Nanobody design against a ComGF family competence protein

The target is a ComGF family competence protein from Sharpea porci, possibly a single domain of it.

Target sequence: MKIPKVQLDSDVSVGVKQLSDYLMTGVVESHNVELVYKDRENQEFRVFLNDHRLVKTPGYETLIMNIDEISFFEENDFLFIRIKRGHREFEYLIGDLYEKNSREIEEEHEEEIP

Starting nanobody, numbered sequentially along the chain: QVQLAETGGGLVQPGGARTLSCAASESLSRINAMGWYRQAPGKPRELVAEIINIGYTVYGDSLKGRFTISRDNAANTVNLQMNNLAPEDTALYYCNAAVADEDGVNQYWGQGTQVTVSS

Structure prediction before any mutation:
């Protein structure tokens, strides 16, 4: 008789930690359907769901396998990722967008008359 | 197993243009990402451009918008349009493909095609 193994989702938290580490040393540019950021060398990267994998490109690095859905969302200047695997749902803090959001407000101000 | 064949290299004048083409032995629909890397003598291999099966593109930072990667599904090729070429673009250009399976991602490389920009 084989006893079923309890499947642990620790690979999700490990992959999210790695994503968070990448973002710590980079600058988030956008976060709609995909997350776009630039590293210290100004190289652009994209993070998105492809073939049930959370991947980072260029290089097509797999951060997490066997996931069904992702979404990126912002709350109070913090960036989060939501991940769905089967009937389980995970939500993690992955970044802080306060400085980026403050800069964009300043840049959107224009004088209407010179 | 994916085989990649690069064409379009050769000698080009400064300021000139050239298109590199990479033919794949598998349908592009089965390949998750394809791209171009280059290596000049004595330097590490560097990203030129990558295109993902859903159409996303990423470029190496040093290209200053001079290069464009595109996909031709009918020809089963990925193409690199290079404009305003300069001597620093002289390198061996490699096609790369990434194919995901249940165990991970496999990388495949072509043999490379030489582009030489002579002053």
């Amino acid at each position: 008789m084989k006893i079923p193994k309890v499947q642990l989702d620790s690979d999700v938290s490990v992959g999210v930690k790695q994503l968070s580490d990448y973002l710590m040393t980079g600058v988030v540019e956008s976060h709609n359907v995909e997350l776009v950021y630039k590293d210290r060398e100004n190289q652009e990267f994209r993070v998105f769901l492809n073939d049930h994998r959370l991947v980072k490109t260029p290089g097509y690095e797999t951060l997490i396998m066997n996931i069904d859905e992702i979404s990126f969302f912002e709350e109070n200047d913090f960036l989060f990722i939501r991940i769905k695997r089967g009937h389980r749902e995970f939500e993690y803090l992955i970044g802080d967008l306060y400085e980026k959001n403050s800069r964009e407000i300043e840049e959107e101000h224009e004088e209407e008359i010179p | 197993q994916v085989q990649l064949a690069e064409t379009g290299g050769g000698l080009v004048q400064p300021g000139g243009a050239r298109t590199l083409s990479c033919a794949a032995s598998e349908s592009l629909s089965r390949i998750n990402a394809m791209g171009w890397y280059r290596q000049a003598p004595g330097k590490p291999r560097e990203l030129v451009a990558e295109i993902i099966n859903i159409g996303y593109t990423v470029y190496g930072d040093s290209l200053k918008g001079r290069f464009t990667i595109s996909r031709d599904n009918a020809a089963n090729t990925v193409n690199l349009q290079m404009n305003n070429l300069a001597p620093e673009d002289t390198a061996l250009y490699y096609c790369n493909a990434a194919v995901a399976d249940e165990d991970g991602v496999n990388q495949y490389w072509g043999q490379g095609t030489q582009v030489t920009v002579s002053s």

All structures and binding outcomes here are computer predictions, not measurements.

Candidate 1 changes Glu50Thr in the binder's CDR2 and underperforms the starting design, the initial reference, by a wide margin in silico. Glu50 hydrogen-bonds to target Thr57 and the backbone of target Gly59, and rests against target Pro58. With threonine, the model cannot place the binder reliably. The shorter, uncharged side chain probably cannot reproduce glutamate's bonds, and the change is dropped.

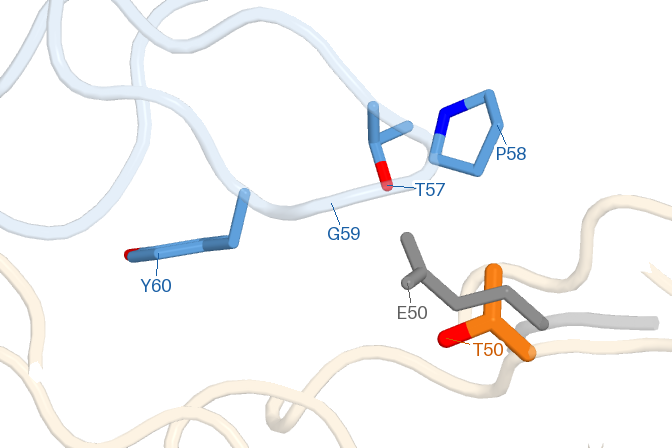
Glu50Thr near target Thr57, Pro58, Gly59 and Tyr60, with the old side chain in gray, the new one in orange and target residues in blue. Each close-up shows one of several predicted models, with close polar atoms joined by dashes; the text goes by what most predictions agree on, which may be fewer bonds.

Candidate 2, Gly104Trp in CDR3, underperforms in silico. The glycine only grazes target Arg53 and Met65, and the tryptophan variant has no dependable modelled arrangement. A large ring may crowd this spot, or the loop may need glycine's backbone freedom. The reference stands.

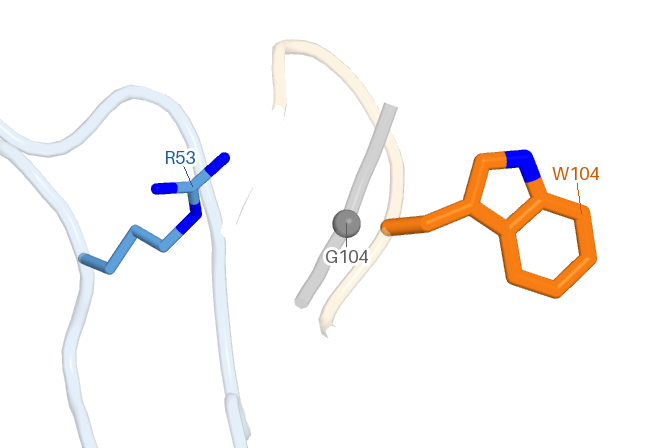
Gly104Trp beside target Arg53.

Candidate 3 combines Val58Ala in CDR2 with Asp101Asn in CDR3, and it outperforms the reference in silico. Binder Val58 lies against target Thr57 and Pro58, whereas alanine keeps only the proline contact. Asn101 removes a negative charge and retains the backbone hydrogen bond to target Arg53. These contacts do not explain the gain, and neither change can be credited alone. Both carry forward in the new reference.

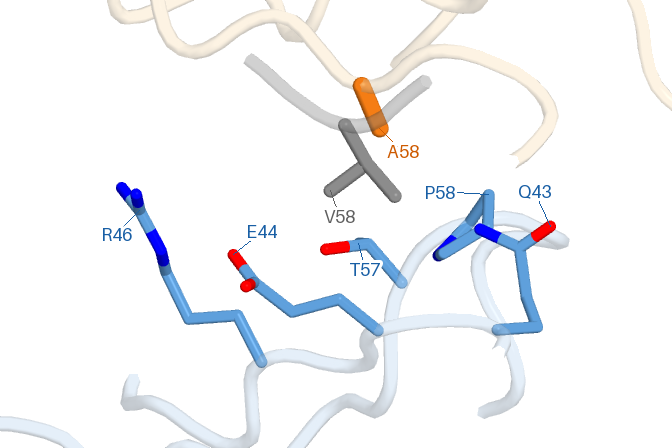
Val58Ala with target Gln43, Glu44, Arg46, Thr57 and Pro58.

Candidate 4 pairs Ala33Tyr in CDR1 with Glu50Leu and underperforms badly in silico. In the reference, Ala33 sits against target Tyr60, while Glu50 touches target Pro58 and bonds to the Gly59 backbone. The variant's position on the target is uncertain. Leucine's side chain cannot hydrogen-bond, and tyrosine may be too large for alanine's space, so either could be responsible. Neither is kept.

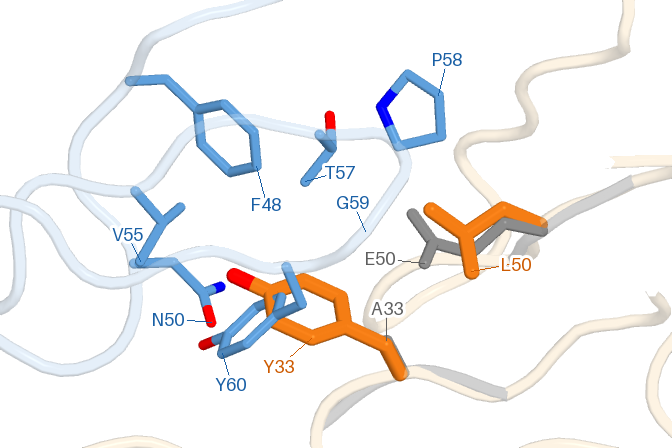
Glu50Leu and Ala33Tyr laid onto the earlier design's pose, with target Phe48, Thr57, Pro58, Gly59 and Tyr60.

With Ile52Leu in CDR2 and Asp103Glu in CDR3, candidate 5 performs about level with the reference in silico. Leucine meets target Thr57 and Tyr60 as isoleucine does, and either acid at binder position 103 only brushes target Met65. Binder Asn53 loses its hydrogen bond to target Asn50. Conservative changes with largely similar contacts fit the even result, and the reference is unchanged.

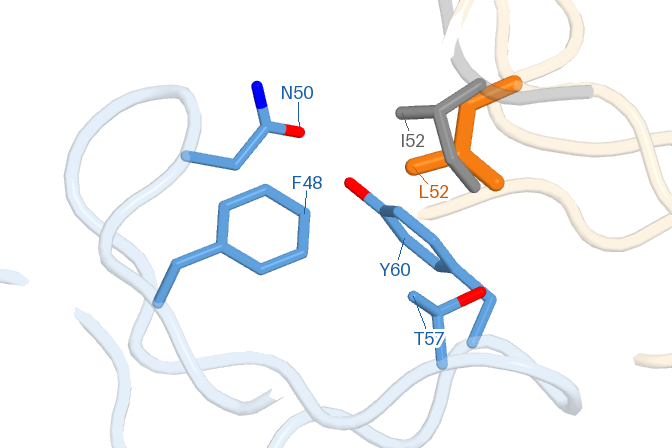
Ile52Leu among target Phe48, Asn50, Thr57 and Tyr60.

Candidate 6 carries Ile54Met in CDR2 and Ala98Val in CDR3. In silico, it underperforms by a large margin. The reference sets Ile54 against target Phe48 and Ala98 against target Tyr60, but the variant yields no trustworthy complex. Flexible methionine may fit the phenylalanine less well, or branched valine may crowd the tyrosine. The two effects cannot be separated, and both changes are dropped.

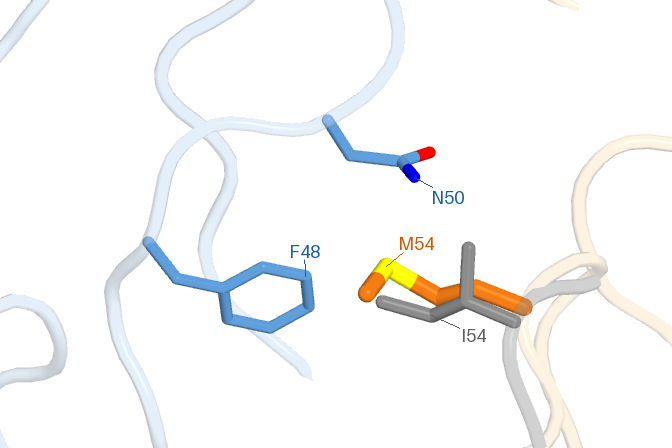
Ile54Met near target Phe48 and Asn50.

Candidate 7, Ala33Val alone, strongly underperforms in silico. Alanine's contact with target Tyr60 gives way to a complex the model cannot settle. Valine adds just two methyl groups, so there appears to be very little room at this CDR1 position, consistent with the tyrosine in candidate 4. Alanine stays.

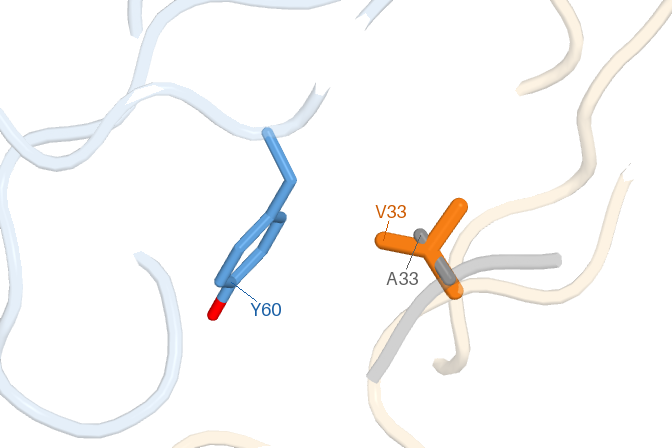
Ala33Val beside target Tyr60.

Candidate 8 makes the neighboring CDR1 change Asn32Gly and also underperforms heavily in silico. Asparagine both hydrogen-bonds to target Tyr60 and lies against it, while glycine leaves only a faint contact. The small amide likely matters because it supplies a polar partner and a close fit together. Asn32 is retained.

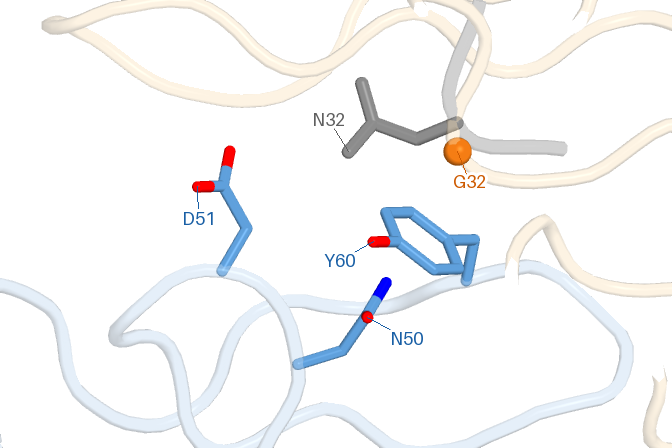
Asn32Gly with target Asn50, Asp51 and Tyr60.

Candidate 9 brings together Glu50Asp in CDR2 with Ala98Gln and Gly104Arg in CDR3, and it underperforms severely in silico. Asp50 keeps glutamate's contacts with target Pro58 and Gly59 and bonds to target Thr57. Gln98 stays against target Tyr60 and adds a bond to the Gly59 backbone. Arg104 skims target Met65 but loses glycine's slight contact with target Arg53. The contacts do not account for so large a drop, and none of the changes is kept.

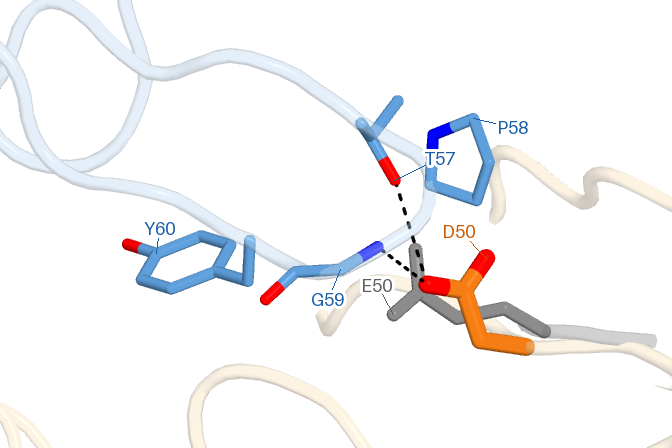
Glu50Asp near target Thr57, Pro58, Gly59 and Tyr60.

Three CDR3 changes, Glu102Asp, Asp103Glu and Val105Thr, make up candidate 10, which outperforms the reference in silico. The exchanged acids remain peripheral, with binder 102 lightly touching target Arg53 and Met65, and 103 only Met65. Threonine, similar in shape to valine, preserves the contact with target Tyr60 and adds hydrogen bonds to the Tyr60 and Thr62 backbone and the Thr62 side chain. Binder Gly104 gains a backbone bond to target Arg53. Meanwhile, binder Ile52 and Ala98 ease away from Tyr60, and binder Asn53 loses its bond to target Asn50. The new hydroxyl is a plausible source of the gain, though this candidate does not isolate it. All three changes enter the reference.

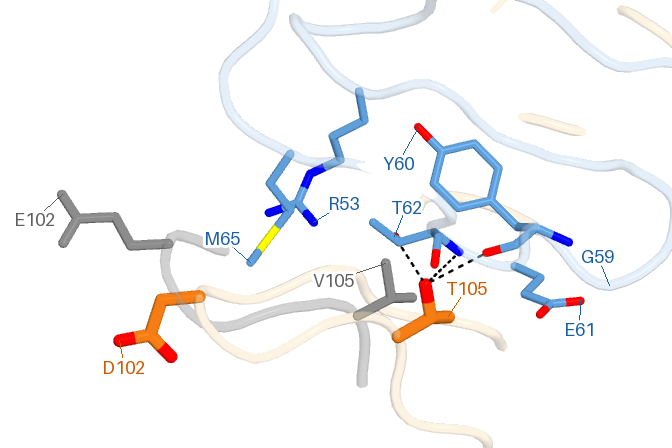
Val105Thr and Glu102Asp with target Arg53, Tyr60, Thr62 and Met65.

Candidate 11 applies Ile52Leu alone and outperforms in silico. In this reference, isoleucine contacts target Phe48 and Thr57, while leucine contacts Thr57 and Tyr60. Binder Glu50 regains a hydrogen bond to Thr57, although binder Ala33 loses its contact with Tyr60 and binder Tyr56 its contact with target Arg46. In candidate 5, where leucine and Glu103 together made no difference, isoleucine already reached Tyr60. Leucine may therefore help here by restoring that contact. This candidate becomes the reference.

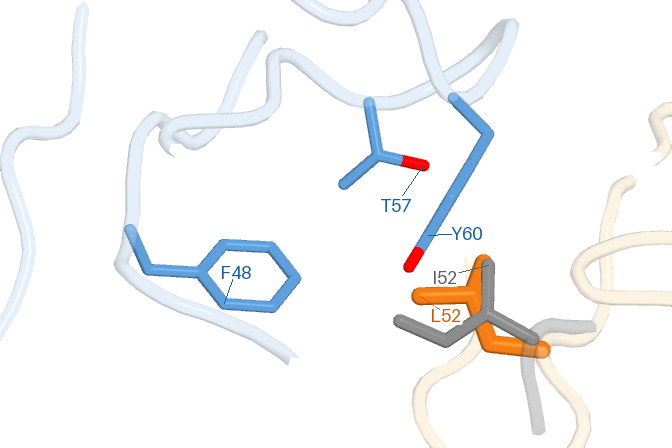
Ile52Leu among target Phe48, Thr57 and Tyr60.

Candidate 12, Ala100Val in CDR3, underperforms in silico. Valine keeps alanine's contact with target Arg53 and also reaches target Tyr60, as do binder Ala33 and Ala98. However, the hydrogen bonds from binder Asn32 to Tyr60 and from the binder Gly104 backbone to Arg53 disappear. The added bulk seems to trade well-placed polar bonds for less useful nonpolar contact, so alanine stays.

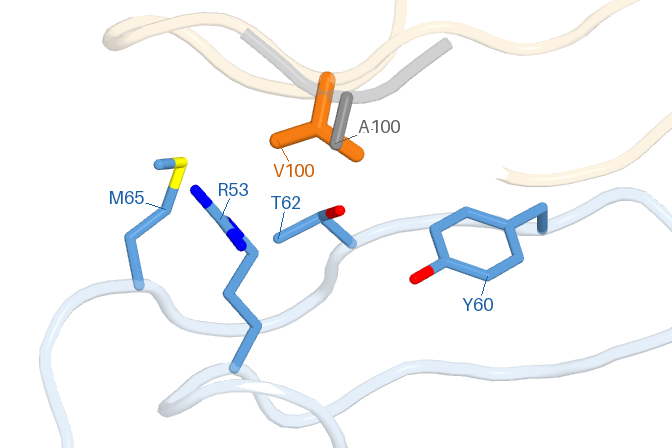
Ala100Val with target Arg53, Tyr60, Thr62 and Met65.

Thr105Ser defines candidate 13, and it underperforms the reference in silico. Serine still bonds to the backbone of target Tyr60, but loses threonine's close fit against that residue and its bonds to target Thr62. Elsewhere, binder Ala33, Leu52 and Tyr56 pick up contacts with target Tyr60, Phe48 and Arg46, respectively, without making up the difference. Threonine's methyl group probably both fills space and orients the hydroxyl. The change is dropped.

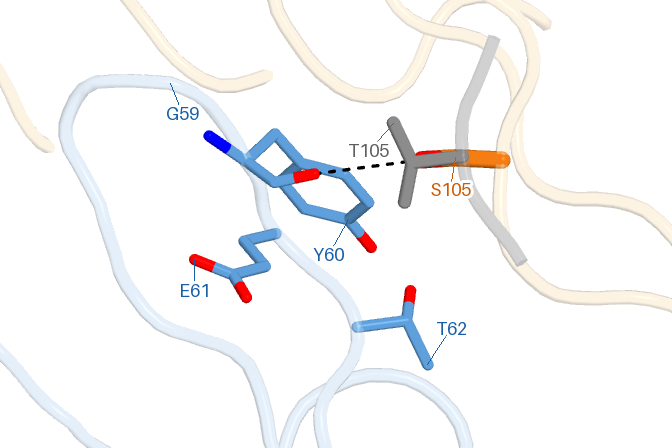
Thr105Ser beside target Gly59, Tyr60, Glu61 and Thr62.

Candidate 14 joins Asn32Phe in CDR1 to Tyr56Ser in CDR2 and underperforms by a wide margin in silico. Phenylalanine still lies against target Tyr60 but cannot make asparagine's hydrogen bond. Binder Tyr56 bonds to target Glu34 and rests on Glu34 and Phe48, whereas serine merely grazes target Arg46. Binder Ala100 and Thr105 also lose their close fit against target Arg53 and Tyr60, respectively. Each change removes a polar anchor, so either may contribute, and neither is kept.

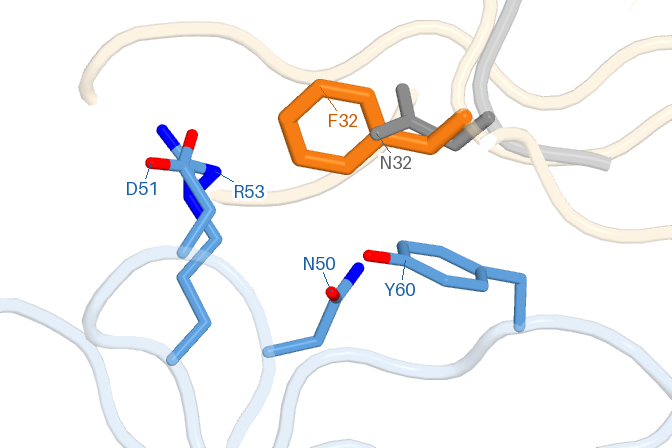
Asn32Phe with target Asn50, Asp51, Arg53 and Tyr60.

In candidate 15, Thr105Ala underperforms in silico. Alanine touches target Tyr60 but makes none of threonine's hydrogen bonds. The bonds from binder Glu50 to target Thr57 and binder Gly104 to target Arg53 also vanish, while some nonpolar contacts form elsewhere. Together with the serine result, this suggests that the position needs both the hydroxyl and the methyl group. Threonine remains.

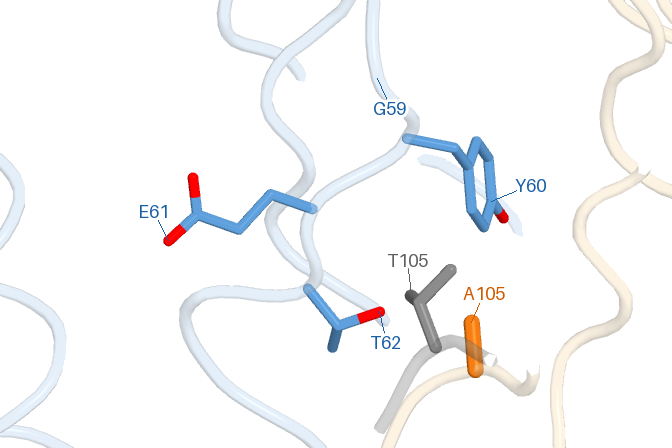
Thr105Ala beside target Gly59, Tyr60, Glu61 and Thr62.

Candidate 16, with Tyr56Lys and Gly104Leu, greatly underperforms in silico. Lysine replaces tyrosine's hydrogen bond to target Glu34 with a salt bridge and still touches target Phe48, but binder Ile54 loses its Phe48 contact. Leu104 gives up glycine's backbone bond to target Arg53 and only skims Met65. Binder Glu50 and Thr105 lose their bonds to target Thr57 and the Tyr60 backbone, respectively. The cost cannot be assigned to one change, though it fits the earlier results for larger residues at binder 104. The reference holds.

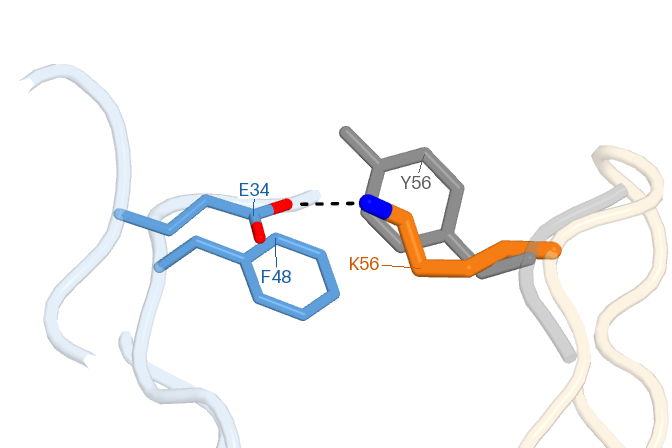
Tyr56Lys near target Glu34 and Phe48.

Candidate 17 combines Leu52Gln, Ala98Val and Asp102Glu, and in silico it underperforms sharply. In the reference, Leu52 fits against target Thr57 and Tyr60, Ala98 lightly touches target Gly59 and Tyr60, and Asp102 brushes target Arg53 and Met65. The variant cannot be positioned with confidence. A polar amide may suit leucine's site poorly, and Val98 also appears in candidate 6, but neither is tested alone. All three changes are dropped.

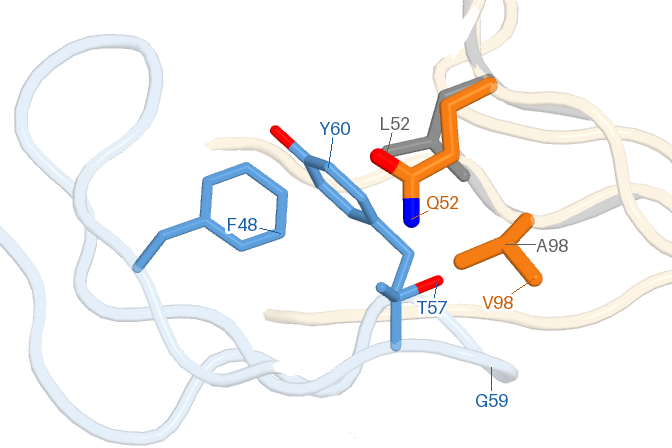
Leu52Gln and Ala98Val laid onto the earlier design's pose, with target Phe48, Thr57, Gly59 and Tyr60.

Candidate 18, Tyr56Arg alone, underperforms in silico. Like lysine, arginine forms a salt bridge with target Glu34 and touches Phe48, but lacks tyrosine's snug fit against the glutamate. Binder Ile54 and Leu52 lose their contacts with target Phe48 and Tyr60, respectively, and binder Glu50 loses its bond to target Thr57. The rigid ring probably supports this CDR2 surface in a way that a charge pair cannot replace. Tyrosine stays.

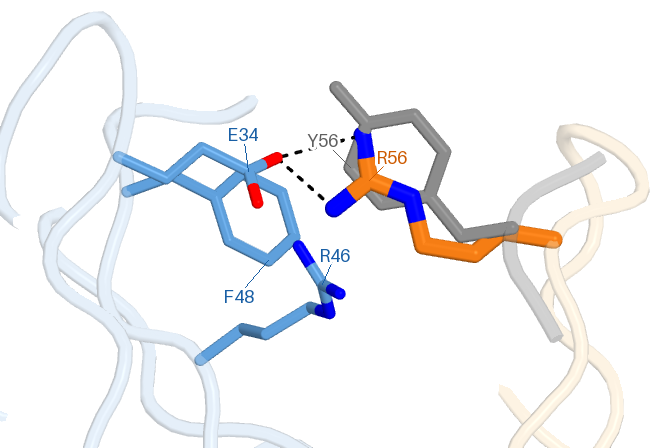
Tyr56Arg with target Glu34, Arg46 and Phe48.

The best design overall is candidate 11, which carries Ile52Leu, Val58Ala, Asp101Asn, Glu102Asp, Asp103Glu and Val105Thr. It far outperforms the starting design in silico, and its interface is predicted with confidence.

Final sequence: QVQLAETGGGLVQPGGARTLSCAASESLSRINAMGWYRQAPGKPRELVAEILNIGYTAYGDSLKGRFTISRDNAANTVNLQMNNLAPEDTALYYCNAAVANDEGTNQYWGQGTQVTVSS

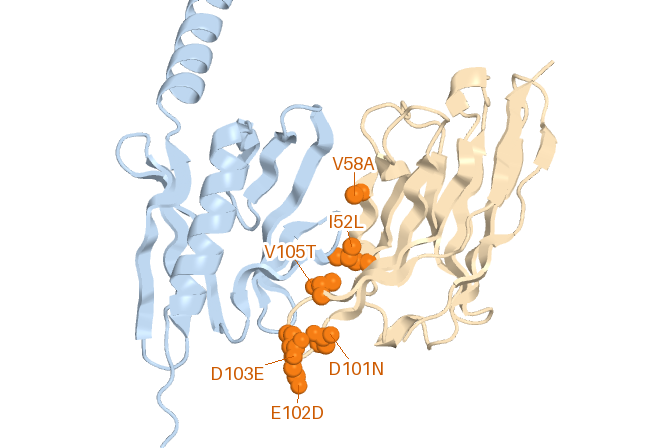
The whole final complex, with the target in pale blue, the binder in pale orange and side chains that differ from the start as orange spheres.

The predictions favor a binder that fits closely around the target's stretch from Thr57 to Thr62, especially Tyr60. On the binder, that means an amide at 32 to bond with Tyr60, glutamate at 50 to reach Thr57 and the Gly59 backbone, and nonpolar leucine at 52. Threonine at 105 offers both a hydroxyl for the Tyr60 backbone and Thr62 and a methyl group for fit. Tyrosine at 56 spans target Glu34 and Phe48, with Ile54 alongside. Small residues are favored at 33 and 100, and glycine at 104, whose backbone joins that of binder Asn101 in bonding to target Arg53. Binder Leu47, Tyr59, Asp61 and Gln107 complete the modelled interface at target Pro58, Gln43, Asn42 and Gly59, but are never varied.

The predictions disfavor added bulk at binder 33, 100 and 104, trimming Asn32 or Thr105, and exchanging Tyr56 for a positive charge. Every replacement of Glu50 fares poorly, though only threonine is tested alone. Enlarging Ala98 also looks unfavorable, on evidence from combined changes only. Against this target, preserving the existing hydrogen bonds and close fit is predicted to matter more than adding contacts.